Interviewer: The target is phosphoribosylglycinamide formyltransferase: MLKVGVLASGRGSNLQSIIDSIKAGVLKAEIKIVITDKAAAKALDRAEKYNIANSYINPKIYENKSDFEQAMIDLLEEHKVDLVVMAGFMRILSPYFVKHYRNRVMNIHPSLLPSFTGLHAQKQALDYGVKVAGCTVHFADEGMDTGPIILQATVPVMDDDTEETLSQRILEEEHRIYPKAIKLFSEGRLEVKDGKVLIINN

The starting design is an 86-residue minibinder: MKTPEEILRTMTLDELERFAFALQDAFLKRLAELEGNPEAMYKLMDAYSDATDTVIDVIAAEYGEEEAKRIADKVAKKLEIALGIR

Co-folded model of the target and the binder:
């Protein structure tokens, strides 16, 4: 059974969708640990509600980013995590962390990468006037919003959309494809070759 | 000398909420200016996290956990849209 570690800084809506998929029997995985860098993160409340191990790691008690990341790695390894899932984690992971979990760190971004990277992705899409927007699940690498793409989902952009309404429409697709990507990983169907993800039949 | 918490405790709930959003706006503007400098971005994110936690802690102490969670949730929702994380 795939052992998942979740990193979160906030409300944990993608964490919730992953929990729901496991409970529905659609995703055969176990969330071994939820780690936050924010004591007030609602994601901790979600983990507690479902009796999932969880931990707040205060970044301020570490002298540097490297020591903070090592504490996270140590905890993930203690729980024998196979896949790290970023679900609203605010911090950029270092090359050291990504190399330790090479092709075992997933992230989701609310644009059709490589378009509209970085801050205010939904606003960027609206300002540009695209008719189709969406979200992307990818493996994390050393960059922001880079790395091999696993799945993408599209949504229409409506003439009267705001950043909030487009963001919500995209979030619904995030909740659908993020558990699906984790499921593909759990089935051994993701092969990384030449910087691309091949979805293989097994 | 007054600590940041002592200063914040002189503020009304309305003022604390507005301050939390002003702090977030300033953070996002500065974060965009630091693009390409990961060390500086990391230090800024730490400072913002600490400052926000202080404001939410004061709200919890002065107005209760329910109000603190309500405002933290509003702040988090807006931040998550801006950062593209959730």
């Amino acid at each position: 059974m795939l052992k998942v570690g979740v990193l979160a800084s906030g409300r944990g809506s993608n964490l919730q969708s992953i929990i729901d998929s496991i409970k529905a029997g659609v995703l055969k995985a176990e969330i071994k640990i939820v780690i936050t860098d924010k004591a007030a993160a609602k994601a901790l409340d979600r983990a507690e509600k479902y009796n999932i191990a969880n931990s707040y790691i205060n970044p301020k008690i570490y002298e540097n980013k490297s020591d903070f990341e090592q504490a996270m790695i140590d905890l993930l390894e203690e729980h024998k995590v196979d896949l790290v899932v970023m679900a609203g984690f605010m911090r950029i992971l270092s090359p050291y962390f990504v190399k330790h979990y090479r092709n075992r760190v997933m992230n989701i971004h609310p644009s059709l990468l490589p378009s509209f990277t970085g801050l205010h992705a939904q606003k960027q899409a609206l300002d540009y006037g695209v008719k189709v927007a969406g979200c992307t699940v990818h493996f994390a690498d050393e960059g922001m919003d880079t790395g091999p793409i696993i799945l993408q989902a599209t949504v229409p952009v409506m003439d009267d959309d705001t950043e909030e309404t487009l963001s919500q429409r995209i979030l619904e697709e995030e909740h659908r494809i993020y558990p699906k990507a984790i499921k593909l990983f759990s089935e051994g169907r993701l092969e990384v070759k030449d910087g691309k993800v091949l979805i293989i039949n097994n | 000398m007054k600590t940041p918490e002592e200063i914040l405790r002189t503020m009304t709930l309305d003022e604390l909420e507005r301050f939390a959003f002003a702090l977030q706006d300033a953070f996002l503007k500065r974060l965009a200016e630091l693009e390409g400098n990961p060390e500086a971005m990391y230090k800024l994110m730490d400072a913002y996290s600490d400052a926000t936690d202080t404001v939410i802690d004061v709200i919890a102490a002065e107005y209760g956990e329910e109000e603190a969670k309500r405002i933290a949730d509003k702040v988090a929702k807006k931040l998550e849209i801006a950062l593209g994380i959730r």

Where do they meet?

Designer: Binder helix 3 faces the target's basic Lys38, Lys60 and Arg91. Helix 4 runs past target Arg11 and Met90, and the tail reaches target Gly88, Ser167 and Glu174. All structures and binding changes here are computed predictions, not laboratory measurements. Each mutant is compared with the template, the best design so far.

Interviewer: What happens with glutamate in place of the binder's Asp46 and valine in place of Ile81?

Designer: Predicted affinity increases, and this becomes the template. On helix 4, the smaller valine rests against target Glu164 instead of Glu163 and Ser167. On helix 3, position 46 gives up its salt bridge to target Arg91. These contacts don't explain the gain, and neither mutation can be credited alone.

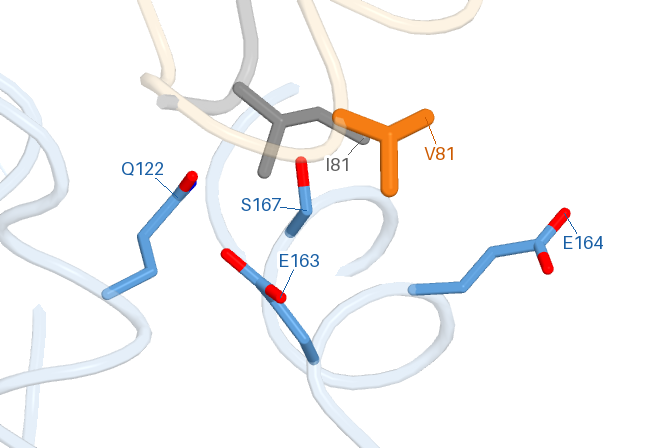
Valine in place of Ile81 near target Gln122, Glu163, Glu164 and Ser167, with the old side chain gray, the new orange and target residues blue. These views use one predicted model apiece and draw its polar contacts as dashes; the description keeps to bonds found in a majority of the models.

Interviewer: And serine in place of Ala72, with leucine in place of Ala76?

Designer: That helix 4 pair decreases predicted affinity. Position 72 still grazes target Ala40, while position 76 moves from target Arg11 to Gly10 and Met90. Leucine may be too bulky there, or serine may weaken the helix.

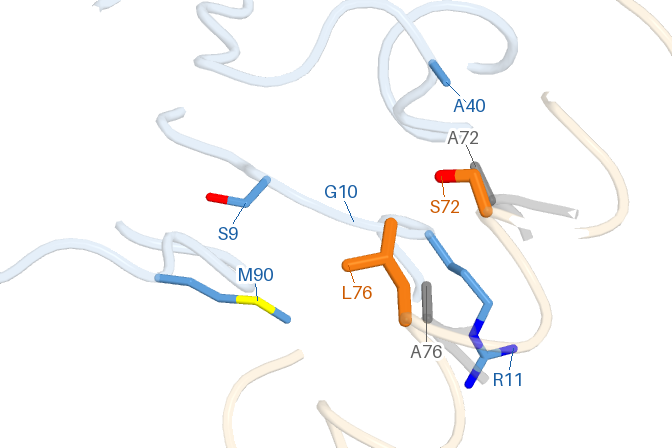
Leucine in place of Ala76 and serine in place of Ala72, with target Gly10, Arg11, Ala40 and Met90.

Interviewer: What about lysine in place of Met41 and isoleucine in place of Val81?

Designer: Predicted affinity decreases. Met41, on helix 3, lies against target Leu119, whereas lysine only brushes target Met144, so a hydrophobic contact is lost. Isoleucine returns to target Glu163 and Ser167, possibly undoing some of the earlier gain.

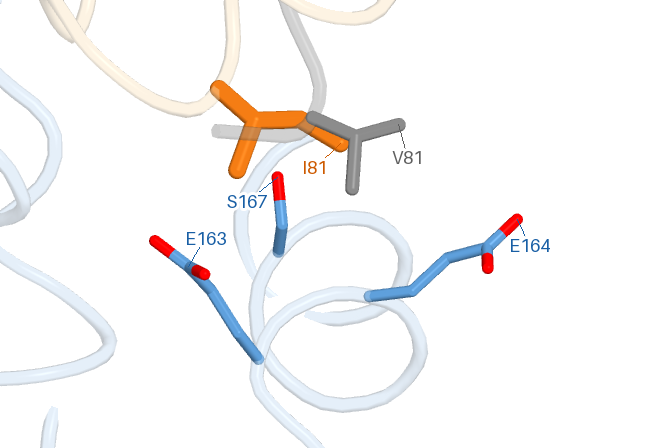
Isoleucine in place of Val81, with target Glu163, Glu164 and Ser167.

Interviewer: Lysine in place of Asp53, and leucine in place of Lys69?

Designer: There is a decrease in predicted affinity, and the binder shifts. Asp53 pairs with target Lys38, and Lys69 with target Asp45, but neither replacement holds a steady contact. Removing salt bridges from both helices probably loosens their placement.

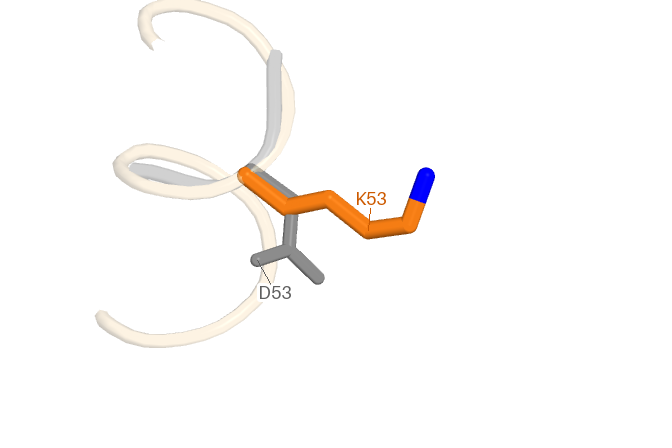
Lysine in place of Asp53, with the old binder overlaid on the new pose and no target residue near enough to draw.

Interviewer: How about histidine in place of Pro38 and tyrosine in place of Leu83?

Designer: Modelled affinity decreases. Position 38, on helix 3, keeps its contact with target Met144. At the end of helix 4, tyrosine leans on target Leu119 instead of His120, and binder Glu80 loses its hydrogen bond to the target's Arg11 backbone. The ring may fit less comfortably than leucine.

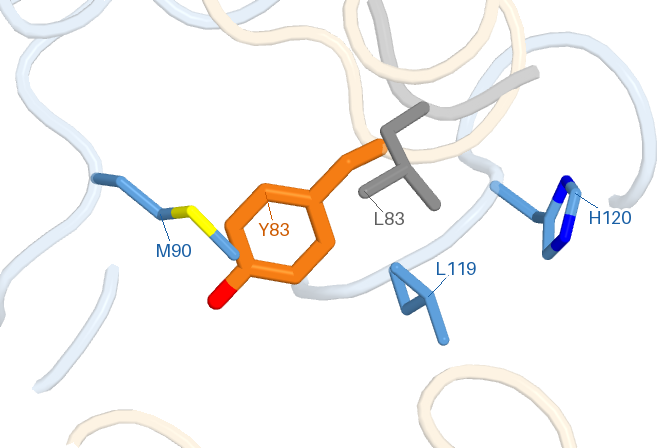
Tyrosine in place of Leu83, with target Met90, Leu119 and His120.

Interviewer: Lysine in place of Leu79, with arginine in place of Val81?

Designer: Predicted affinity decreases sharply. Leu79 sits against target Met90 and Val81 against target Glu164, and the replacements only skim those partners. Even beside a glutamate, arginine forms no salt bridge. Long, charged side chains seem poor substitutes for this compact packing.

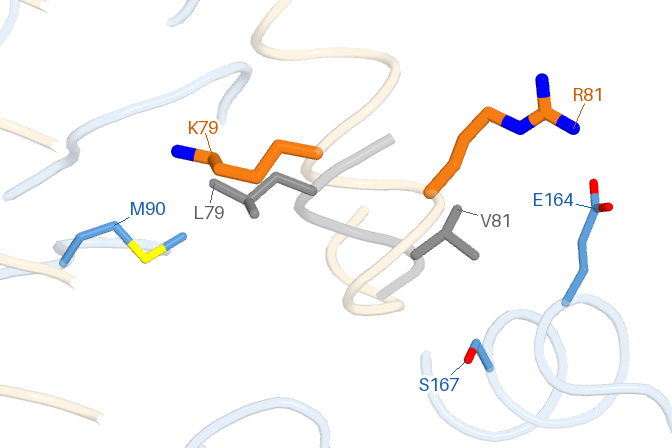
Arginine in place of Val81 and lysine in place of Leu79, with target Met90, Glu164 and Ser167.

Interviewer: What follows from isoleucine in place of Glu46 and arginine in place of Lys69?

Designer: Expected affinity decreases, and the binder repositions. Isoleucine settles against target Pro59 and Lys60, whereas glutamate only grazes target Lys65 and Arg91. Arginine keeps the charge at 69 but loses the bridge to target Asp45, which may be a cause or a consequence of the move.

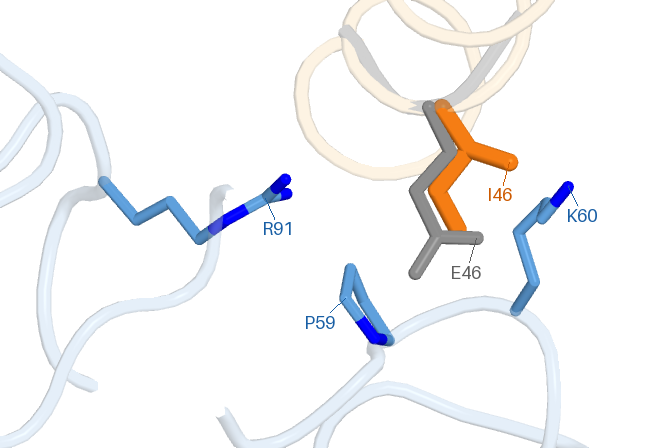
Isoleucine in place of Glu46 near target Pro59, Lys60 and Arg91, with the old binder overlaid on the new pose.

Interviewer: Asparagine in place of Asp50, and proline in place of Arg86?

Designer: The decrease in predicted affinity is large. Neutral asparagine still meets target Lys60 but loses the salt bridge to target Arg91. At the binder's tip, proline gives up arginine's bridge to target Glu174 and the hydrogen bonds to target Asn14 and Ser167. Packing survives at both positions, suggesting that the polar interactions matter.

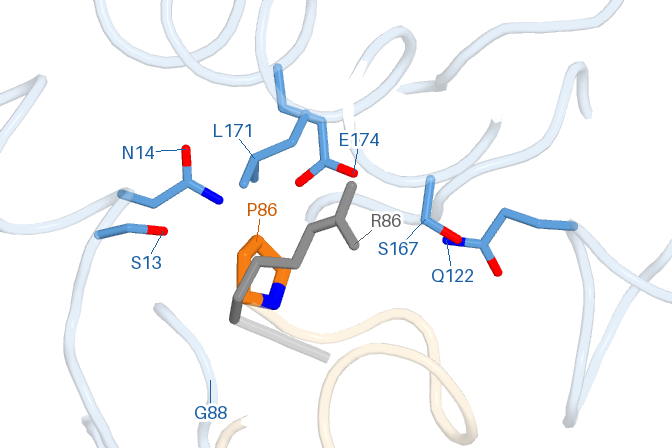
Proline in place of Arg86, with target Asn14, Gly88, Ser167, Leu171 and Glu174.

Interviewer: And proline in place of Leu79, with glycine in place of Val81?

Designer: Predicted affinity decreases steeply. Proline loses target Met90, and glycine trades packing against target Glu164 for a backbone hydrogen bond to target Gln122. Both residues tend to destabilize helices, so helix 4 itself may suffer.

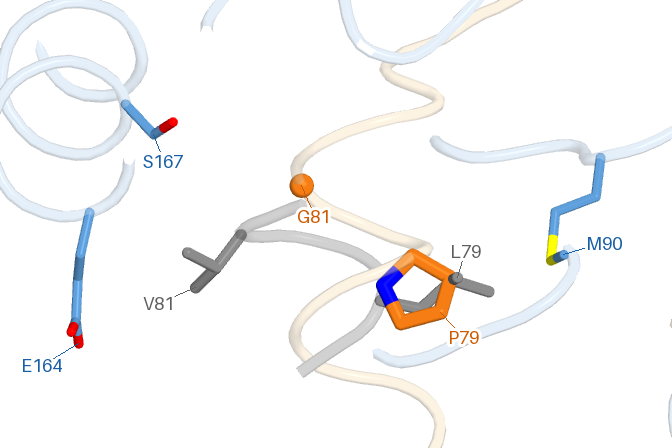
Glycine in place of Val81 and proline in place of Leu79, with target Met90, Glu164 and Ser167.

Interviewer: Arginine in place of both Lys69 and Leu83?

Designer: This mutant's predicted affinity decreases. Here Arg69 keeps the bridge to target Asp45, though it leaves target Ala40. Arg83 exchanges target His120 for Met90 and Leu119, hydrogen bonding to the Met90 backbone. A charge among those hydrophobic side chains may cost more than that bond returns.

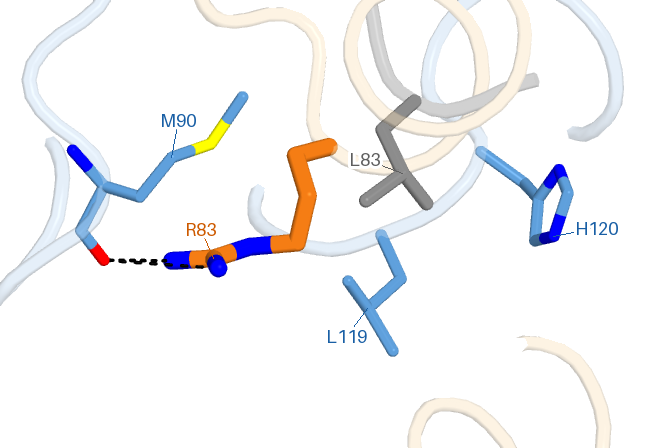
Arginine in place of Leu83, with target Met90, Leu119 and His120.

Interviewer: What about leucine in place of Val75 and arginine in place of Gly84?

Designer: Computed affinity decreases. Position 75 has no lasting target contact either way. In the tail, arginine lies against target Gln122, Glu164 and Ser167, where glycine makes little contact. However, binder Asp73 loses its bridge to target Arg11, and binder Ala76 its packing there, perhaps outweighing the additions.

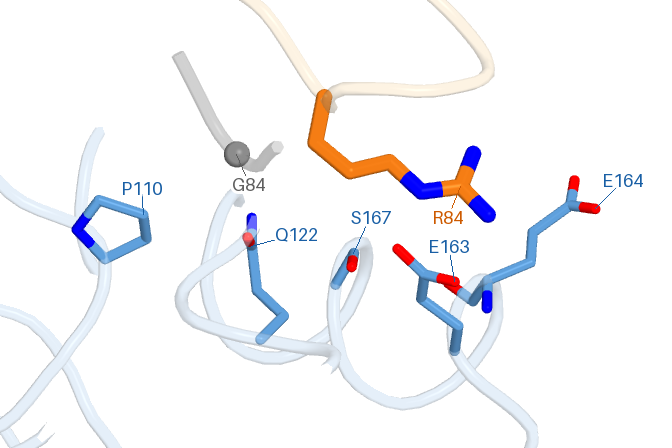
Arginine in place of Gly84, with target Gln122, Glu164 and Ser167.

Interviewer: Phenylalanine in place of Tyr42, and aspartate in place of Ala72?

Designer: Predicted affinity decreases, with a changed pose. Tyr42, on helix 3, nestles among target Ile92, Leu119 and Met144; phenylalanine instead lies by target Pro59, Phe68 and their neighbors. Asp72 hardly reaches target Lys42. Tyrosine's hydroxyl may help locate the ring, though this pair cannot establish that.

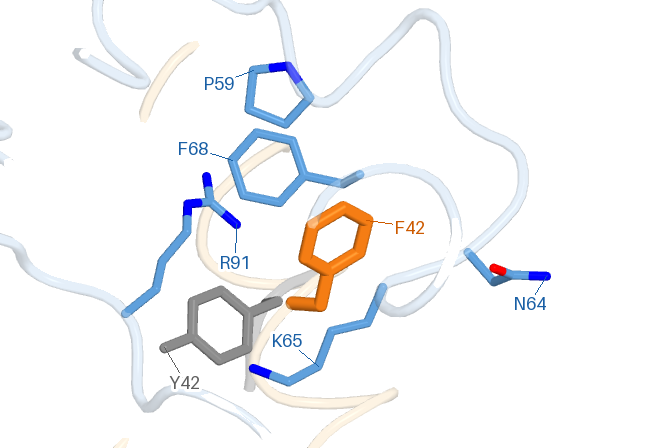
Phenylalanine in place of Tyr42 near target Pro59, Asn64, Lys65, Phe68 and Arg91, with the old binder overlaid on the new pose.

Interviewer: Methionine in place of Gly84, with aspartate in place of Ile85?

Designer: They decrease predicted affinity and displace the binder. Methionine gains contact with target Glu163 and Ser167, but aspartate abandons isoleucine's seat against target Gly88 and Leu119. That spot probably suits a hydrophobic residue, and the tail may also need glycine's flexibility.

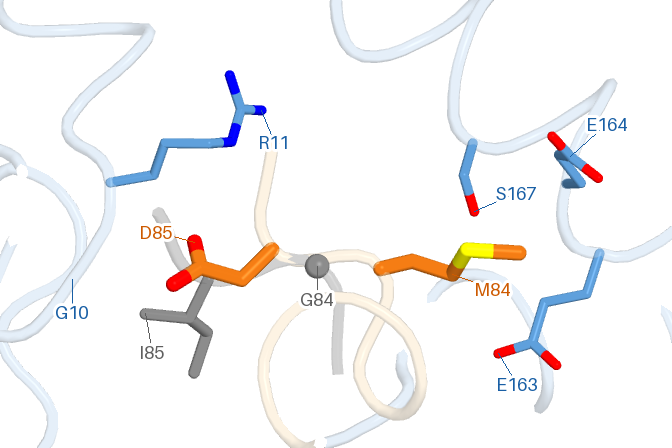
Aspartate in place of Ile85 and methionine in place of Gly84 near target Gly10, Arg11, Glu163 and Ser167, with the old binder overlaid on the new pose.

Interviewer: Serine in place of Asp53, and aspartate in place of Ala76?

Designer: Predicted affinity increases, and both mutations join the template. Serine surrenders the salt bridge to target Lys38, so that pairing appears dispensable here. Aspartate lies against target Arg11, as alanine does. It makes no salt bridge, but a negative charge beside arginine plausibly helps.

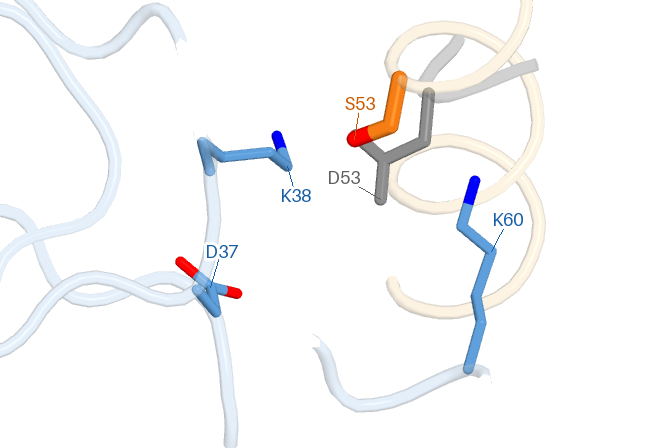
Serine in place of Asp53, with target Asp37, Lys38 and Lys60.

Interviewer: How about glutamate in place of both Lys43 and Thr52?

Designer: The pair increases predicted affinity and is carried forward. Thr52 scarcely reaches target Lys38, but the longer glutamate forms a salt bridge with it, and binder Ser53 gains a hydrogen bond to target Lys60. Position 43 has no steady contact before or after, although a more negative helix 3 may suit this basic surface.

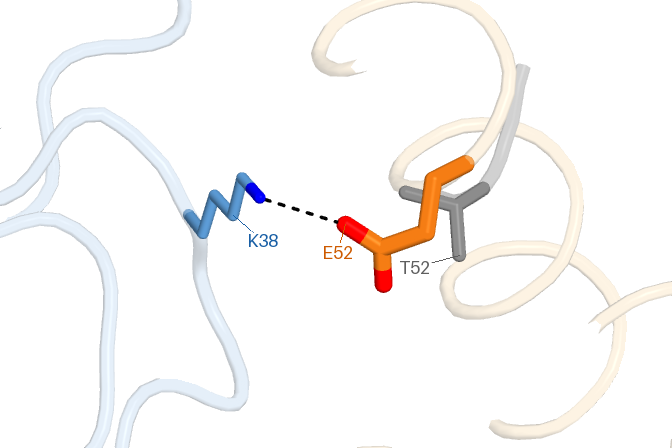
Glutamate in place of Thr52, with target Lys38.

Interviewer: Isoleucine in place of Glu46, with tyrosine in place of Asp50?

Designer: Predicted affinity decreases greatly. In this template, Glu46 bridges to target Lys65 and hydrogen bonds to the target's Ile92 backbone, while Asp50 bridges to target Arg91. The replacements lose those interactions, though tyrosine still rests on target Lys60. This patch seems to prefer acidic partners.

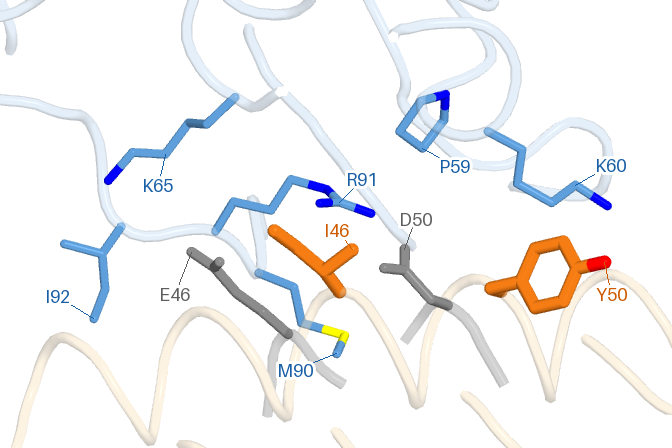
Isoleucine in place of Glu46 and tyrosine in place of Asp50, with target Lys60, Lys65, Arg91 and Ile92.

Interviewer: Which design comes out best overall?

Designer: The one carrying Glu43, Glu46, Glu52, Ser53, Asp76 and Val81, with predicted affinity far above the start: MKTPEEILRTMTLDELERFAFALQDAFLKRLAELEGNPEAMYELMEAYSDAESTVIDVIAAEYGEEEAKRIADKVDKKLEVALGIR

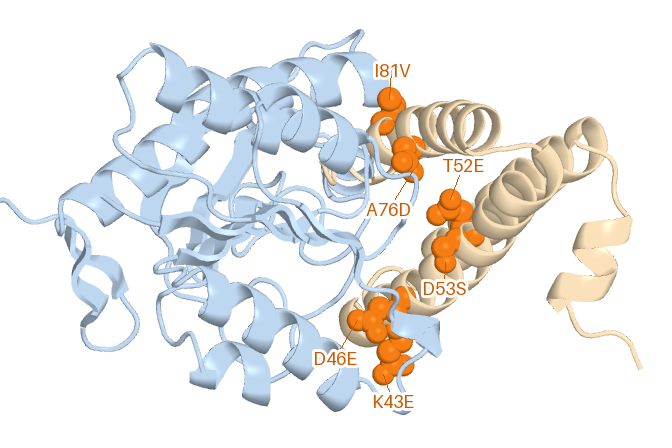
The final complex, with the target pale blue, the binder pale orange and side chains that differ from the start as orange spheres.

Interviewer: What does this target want from a binder?

Designer: Because the mutations come in pairs, individual preferences are inferences. The predictions favor an acidic helix 3, with Glu46, Asp50, Glu52 and Asp57 meeting target Lys65, Arg91, Lys38 and Lys60 respectively. On helix 4, they favor Asp73, Asp76 and Glu80 around target Arg11, and Lys69 opposite target Asp45.

They also favor hydrophobic packing from binder Met41, Tyr42, Leu79, Leu83 and Ile85 around target Met90, Leu119 and His120. Toward the tip, they prefer a compact Val81, a flexible Gly84, and Arg86 reaching target Ser167 and Glu174.

The predictions argue against charging those hydrophobic positions, removing the acids at 46 and 50, putting helix breakers at 79 and 81, or adding bulk at 83 and 84, even when it brings new contacts.